The target is a bacterial polymerase nucleotidyl transferase domain-containing protein.

Target sequence: MKVNGTLAISDGALEAFCRKWKIQEFALFGSVLRDDFGPDSDVDVLVSFQPGAEWDLFDVVDMQNELATVFGRKVDLFDRGAVEQSRNPFRRRGILRNARVVYARG

Starting binder sequence: MTVEEKEKEIRRQLTRKGARFYPKEIRENEKELREMIEETLRENTLSDEEYREISRRLSEALEAAAEIARNMLELMQ

Backbone model:
């Protein structure tokens, strides 16, 4: 899929990642969705996990490393639950309303 | 067993000892997690080279996990 004017990723690679890690929803947010996204910009991703998914200390690191391969650059992984619990209503609303879902388990 | 296979087994042992990804616990207990890693390495049969390499890999991974935990906790503030 084409993510923005300069970044495209494999749908198959993203789907394989999401199936492996029991992702319920995978979304993009932040600069990757805006015109100020540059060659050195990190990709901010927002994920929710299927019920019952439990990950060890190192699994989240493995997820970020695998996503860096999928996107060809550093990826910052955020849990949707953490964003929904943010005490900053402007940050919470800004992220959740502007996030672009690119994978959802049907 | 390869170094990768030994590391994977040590990761399983750490999980059984309670090393799970809980952002607040990682933030508050990073020293204790480092000590648990070293203790677990000593409980395994490793050459000096394997010990150094797995210790380095797990220490770097803990630093990465702590950074991820900090990012998530900052969002919750």

All structures and binding outcomes here are computational predictions, and none has been measured.

## Mutant 1

In the binder, loop residues A19 and R20 touch target L57 and form a salt bridge with target E54, respectively. On helix 3, E74 hydrogen-bonds to target R91 through backbone, and L75 rests against target F78, V83 and R91. Would A19L/R20Q/E74F/L75N hurt the binder's predicted grip?

Yes, severely, so the starting sequence remains the working design. No reliable bound arrangement emerges. Polar asparagine probably suits L75's greasy surroundings poorly, though any of the four mutations could contribute.

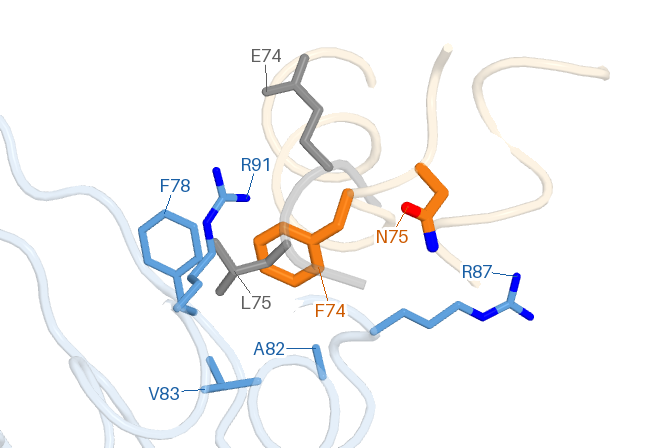
L75N and E74F near target F78, V83 and R91, overlaid on the earlier design's pose, with old side chains gray, new ones orange and target residues blue. Throughout, dashed lines are the polar contacts of just the one model drawn; some don't hold up in repeat predictions, and the text doesn't count them.

## Mutant 2

Binder T15, on helix 1, grazes target D56, while R20, E74 and L75 have the contacts just described. What does T15E/R20I/E74Q/L75Y do to the modelled interaction?

It loosens it greatly, and the mutant is dropped. Its placement is uncertain, but glutamate may be repelled by D56, and tyrosine may be too bulky for the leucine's site.

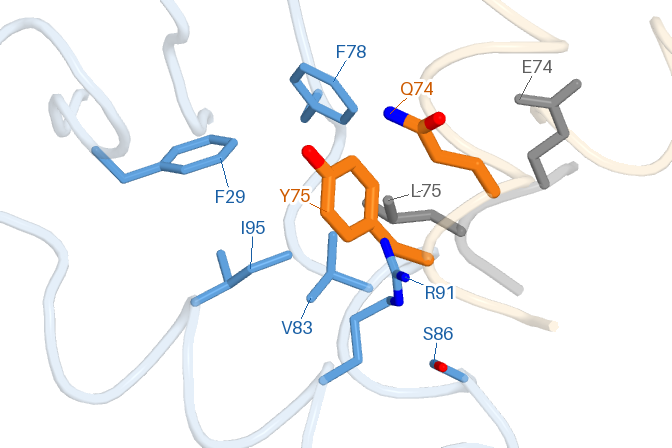
L75Y and E74Q with target F29, F78, V83, R91 and I95.

## Mutant 3

Binder L14 leans on target F58, and L62 brushes target L57 and F58. At the binder's tip, M76 touches target A82 and Q77 skims target R87 and N88. Does L14V/L62D/M76N/Q77T lose predicted affinity?

Yes, a great deal, and the working design stays. The mutant cannot be placed with confidence. Shortening one leucine and swapping another for a charged residue plausibly spoils the hydrophobic cover around L57 and F58.

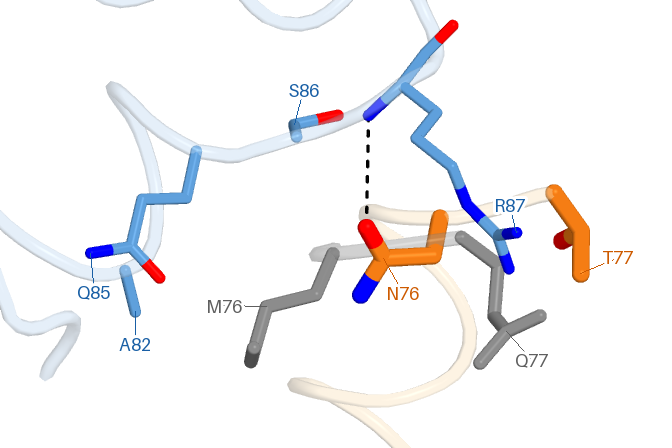
M76N and Q77T with target A82, Q85, S86 and R87.

## Mutant 4

Binder A19 touches target L57 from its loop, and N71 lies against target F78 from helix 3. How is predicted binding affected by A19M/N71K?

Very positively, and this becomes the working design. M19 reaches target F58. K71 keeps the F78 contact and forms a salt bridge with target D76, despite the like charge of target K74 nearby. Binder T15 also gains a hydrogen bond to target D56. Lysine seems apt because its carbon chain can lie along a ring while its tip meets an acid, but the gain belongs to the two mutations together.

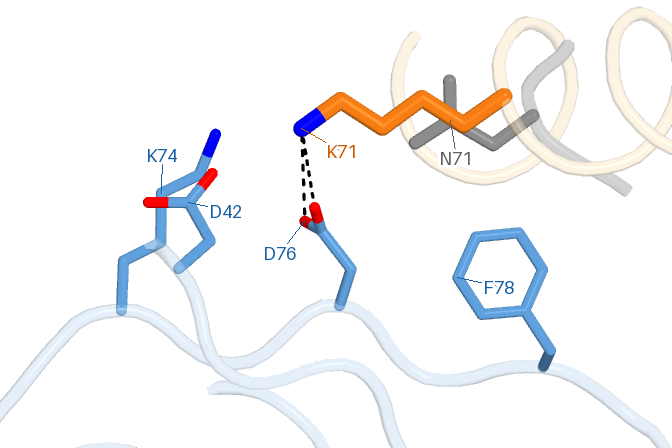
N71K with target K74, D76 and F78.

## Mutant 5

Binder F21 covers target L57 and V60, I26 on helix 2 meets target L57, and A64 faces target V61. M76 touches target A82 and shares a backbone hydrogen bond with target R87. Would F21N/I26F/A64M/M76D weaken the predicted hold?

Yes, sharply, so none is kept. With no dependable model of the complex, the cause is a guess: two hydrophobic contacts turn polar, while two larger side chains may crowd the interface.

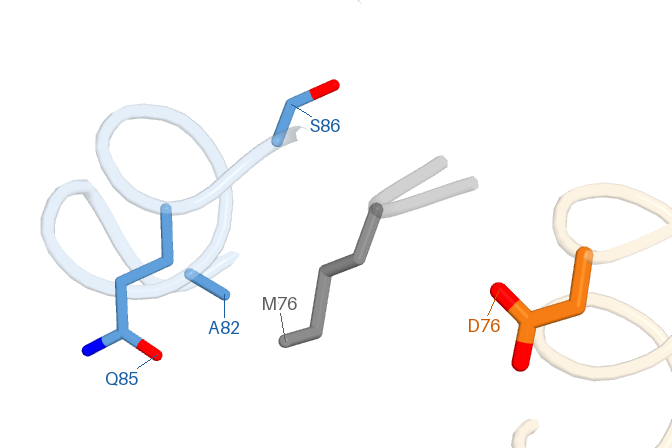
M76D near target A82, Q85 and S86, overlaid on the earlier design's pose.

## Mutant 6

Binder L58, on helix 3, presses against the ring of target F58. What does L58Q do to the computed interaction?

It loosens it substantially, and leucine stays. Q58 still touches F58, although binder T15 no longer rests against target D56. This lone mutation suggests that contact is not enough: an amide is probably a poor substitute for hydrocarbon against this ring.

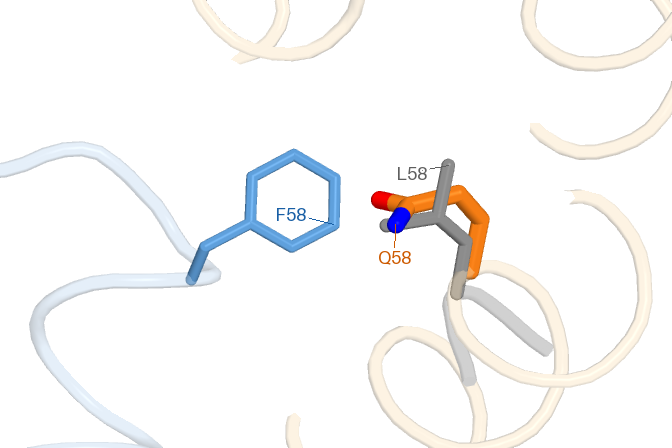
L58Q beside target F58.

## Mutant 7

Binder R11, on helix 1, lies along target F58 and forms salt bridges with target D59 and D62. M76 still meets target A82 and R87. Is R11N/M76Y expected to lose affinity?

Yes, heavily, and it is discarded. No trustworthy binding mode is found. Asparagine lacks arginine's reach and charge, which likely matters beside these acids, but the tyrosine could also be responsible.

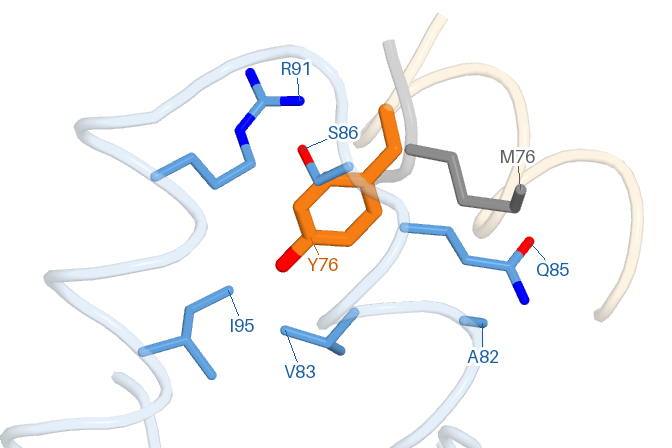
M76Y near target A82, V83, S86 and R91, overlaid on the earlier design's pose.

## Mutant 8

Binder M72, on helix 3, sits against target F78. How does M72Q affect predicted binding?

Positively, and it joins the working design. Q72 keeps the F78 contact and adds a hydrogen bond to the backbone of target D79, while binder R11 picks up a salt bridge with target D56. Glutamine has about methionine's reach, and here its amide finds a partner, which may explain why it succeeds at position 72 but not at 58.

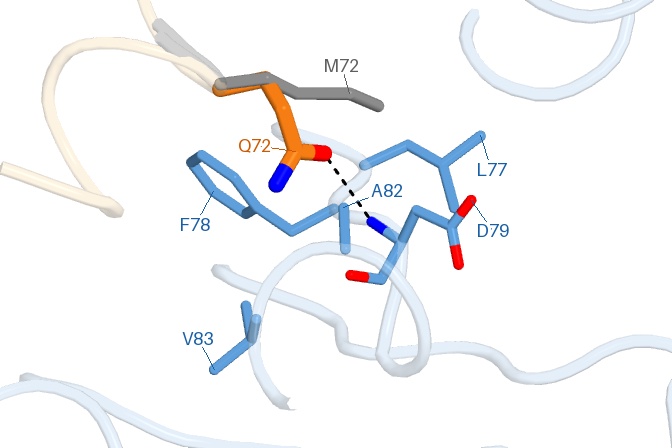
M72Q with target L77, F78, D79 and A82.

## Mutant 9

Binder L33, on helix 2, has no consistent contact with the target. Would L33M hurt the modelled grip?

No, binding should hold steady, and the working design is unchanged. M33 also stays clear of the target, so this exchange of similar hydrophobic residues probably has little to act on.

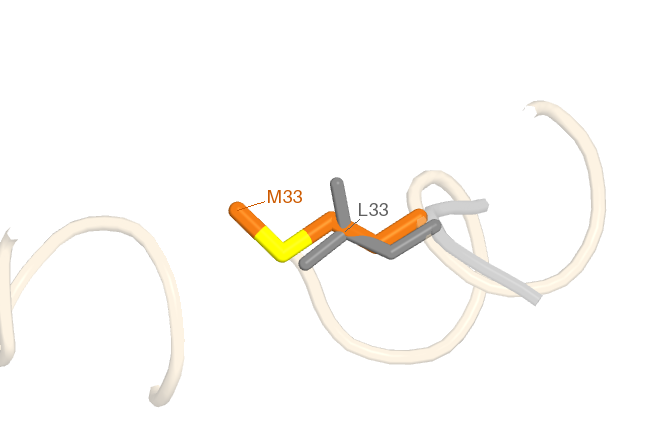
L33M, with no target residue close enough to draw.

## Mutant 10

Binder R20 now only skirts target E54 and L57, and A64 touches target V61. What does R20H/A64N do to the predicted interaction?

Nothing notable, and neither mutation is adopted. H20 lightly meets target D56 and L57, and N64 keeps the V61 contact. The arginine's early salt bridge thus looks dispensable, and position 64 appears to accept a modest polar side chain.

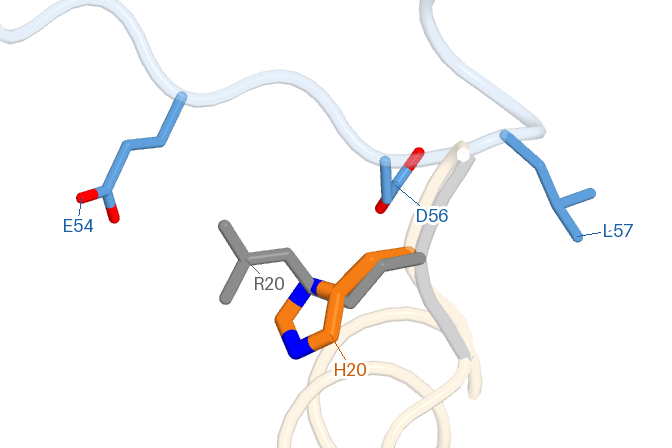
R20H with target E54, D56 and L57.

## Mutant 11

Binder I26 touches target L57, which binder L62 just reaches. E74 has its backbone hydrogen bond with target R91, and L75 now nestles among target F29, F78 and I95. Does I26L/L62F/E74S/L75M lose computed affinity?

Yes, by a wide margin, so it is set aside. L26 and F62 both contact L57, and S74 keeps the backbone bond. M75 touches target F78, R91 and I95 but loses F29. Binder K71 and Q72 both come away from F78, and R11 loses its bridge to D56. A poorer fit around F78 may be the cause, though it cannot be pinned on one mutation.

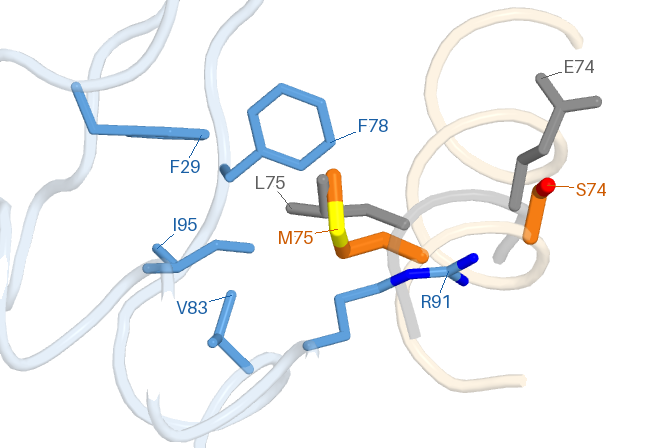
L75M and E74S with target F29, F78, R91 and I95.

## Mutant 12

Binder T2 and T45 lie in loops without lasting target contacts. T15 touches and hydrogen-bonds to target D56, and E74 bonds to target R91 through backbone. How does predicted binding respond to T2S/T15A/T45N/E74K?

It improves, and all four mutations enter the working design. S2 and N45 remain out of contact, A15 only grazes D56, and binder K74 only grazes R91. Binder R11 also loses its bridge to D56. The contacts do not explain the gain, but the lost bonds appear nonessential.

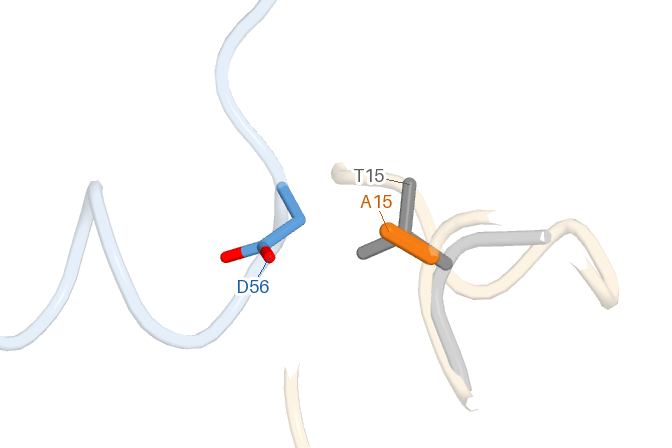
T15A beside target D56.

## Mutant 13

Binder R11 lies on target F58 and pairs with target D59 and D62. The binder's A15, R20 and I37 make glancing contacts with target D56, D56/L57 and F58, respectively. Would R11V/A15Q/R20A/I37S harm the predicted grip?

Yes, badly, and the working design stands. The bound position is unresolved. This is another large loss involving R11, which points to its salt bridges, although neither mutant changes it alone.

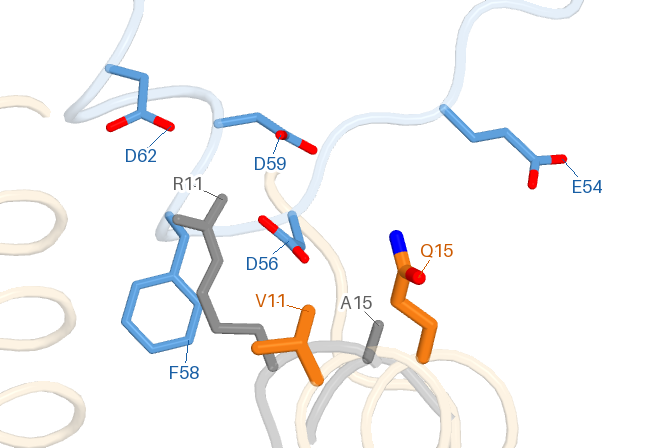
R11V and A15Q with target D56, F58, D59 and D62.

## Mutant 14

Binder K31 on helix 2 and Y51 on helix 3 have no steady partners on the target. What does K31E/Y51F do to the modelled interaction?

Very little, and the pair is not carried forward. Both new residues stay off the interface, which likely explains why even a charge reversal is tolerated. Binder K74 gains a backbone hydrogen bond to target R91 without evident benefit.

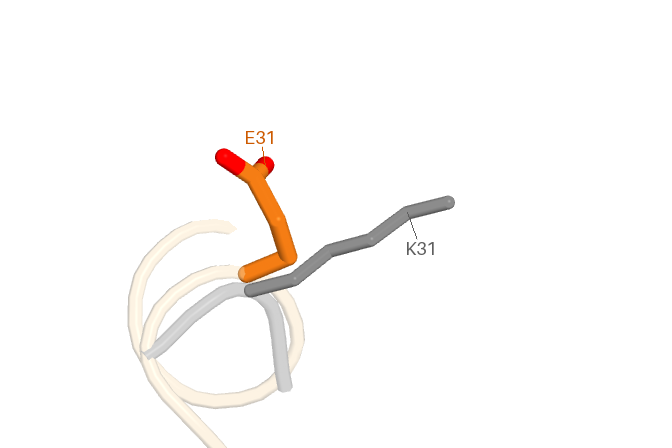
K31E, with no target residue near enough to show.

## Mutant 15

Binder E60 lies on helix 3 but makes no regular target contact. Does E60K lose predicted affinity?

No, affinity should be preserved, and the working design keeps E60. The lysine finds no partner either, suggesting that added positive charge does little when it does not reach the target's acids.

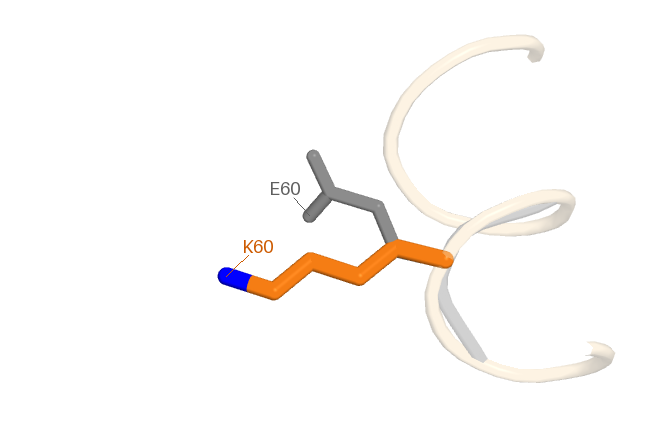
E60K, with no target residue in drawing range.

## Mutant 16

On the binder's helix 3, S59 and A66 are out of contact, while I68 fits against target V60, V61 and Q64. Q72 touches target F78 and D79 and hydrogen-bonds to the latter's backbone. How is computed binding affected by S59I/A66V/I68R/Q72M?

Very negatively, and the mutant is dropped. No convincing complex is obtained. Earlier designs accommodated M72, so that reversal probably does not explain everything. Forcing a long, charged arginine against two valines is the likelier problem.

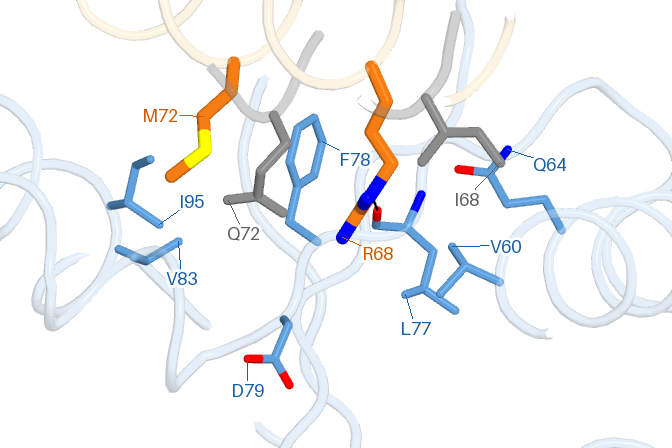
I68R and Q72M with target V60, Q64, F78 and D79.

## Mutant 17

Binder F21 covers target L57 and V60 from its loop, and L33 now brushes target L57. Loop residues Y22 and N44 have no stable target contacts. Would F21W/Y22D/L33M/N44T hurt the predicted grip?

No, it should improve it, and all four are kept. W21 retains L57 and V60 and extends to target D56. M33 still only brushes L57, and D22 and T44 stay out of contact. The larger ring is a plausible source of the gain, especially as L33M alone was neutral earlier, but F21W is not tested separately.

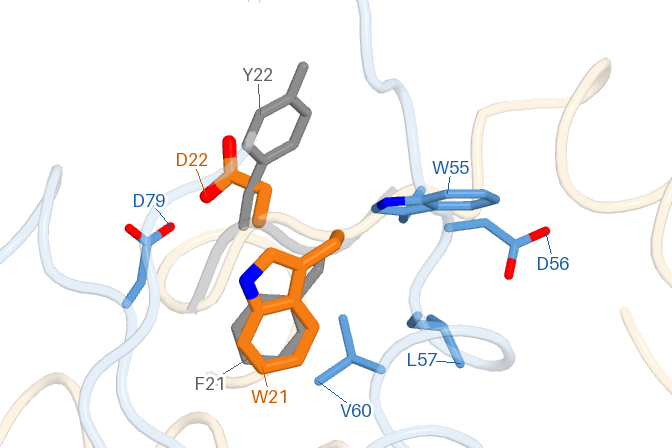
F21W and Y22D with target W55, D56, L57 and V60.

## What the target wants

The best design overall is mutant 17, which is predicted to bind far better than the starting sequence, with a confidently modelled interface.

Final binder sequence: MSVEEKEKEIRRQLARKGMRWDPKEIRENEKEMREMIEETLRETNLSDEEYREISRRLSEALEAAAEIARKQLKLMQ

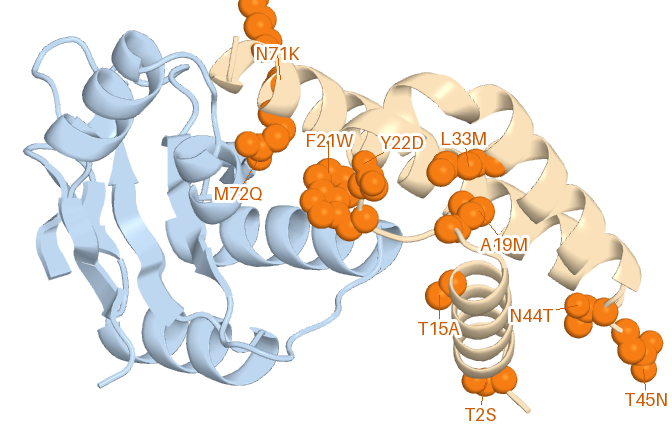
The final complex, with the target pale blue, the binder pale orange and side chains that differ from the start as orange spheres.

The predictions favor hydrophobic cover for target L57, F58, V60 and V61. Binder L14, M19, I26, L58, L62 and I68 supply it, along with small alanines at 61, 64 and 65 and a large aromatic at 21. At the edge of this patch, they favor a long, positive R11 that lies along target F58 and reaches target D62.

Around target F78, they favor side chains that combine close contact with a polar partner: binder K71 for target D76, and Q72 for the backbone of target D79. Binder L75 fits among target F29, F78 and I95, and M76 lies against target A82, V83 and S86.

The clearest thing to avoid is a polar replacement for binder L58. Mutants that replace R11, I68, L75 or M76 also have much weaker predicted binding, though always with other mutations present. Charge reversals away from the interface, as at binder 31 and 60, make little predicted difference.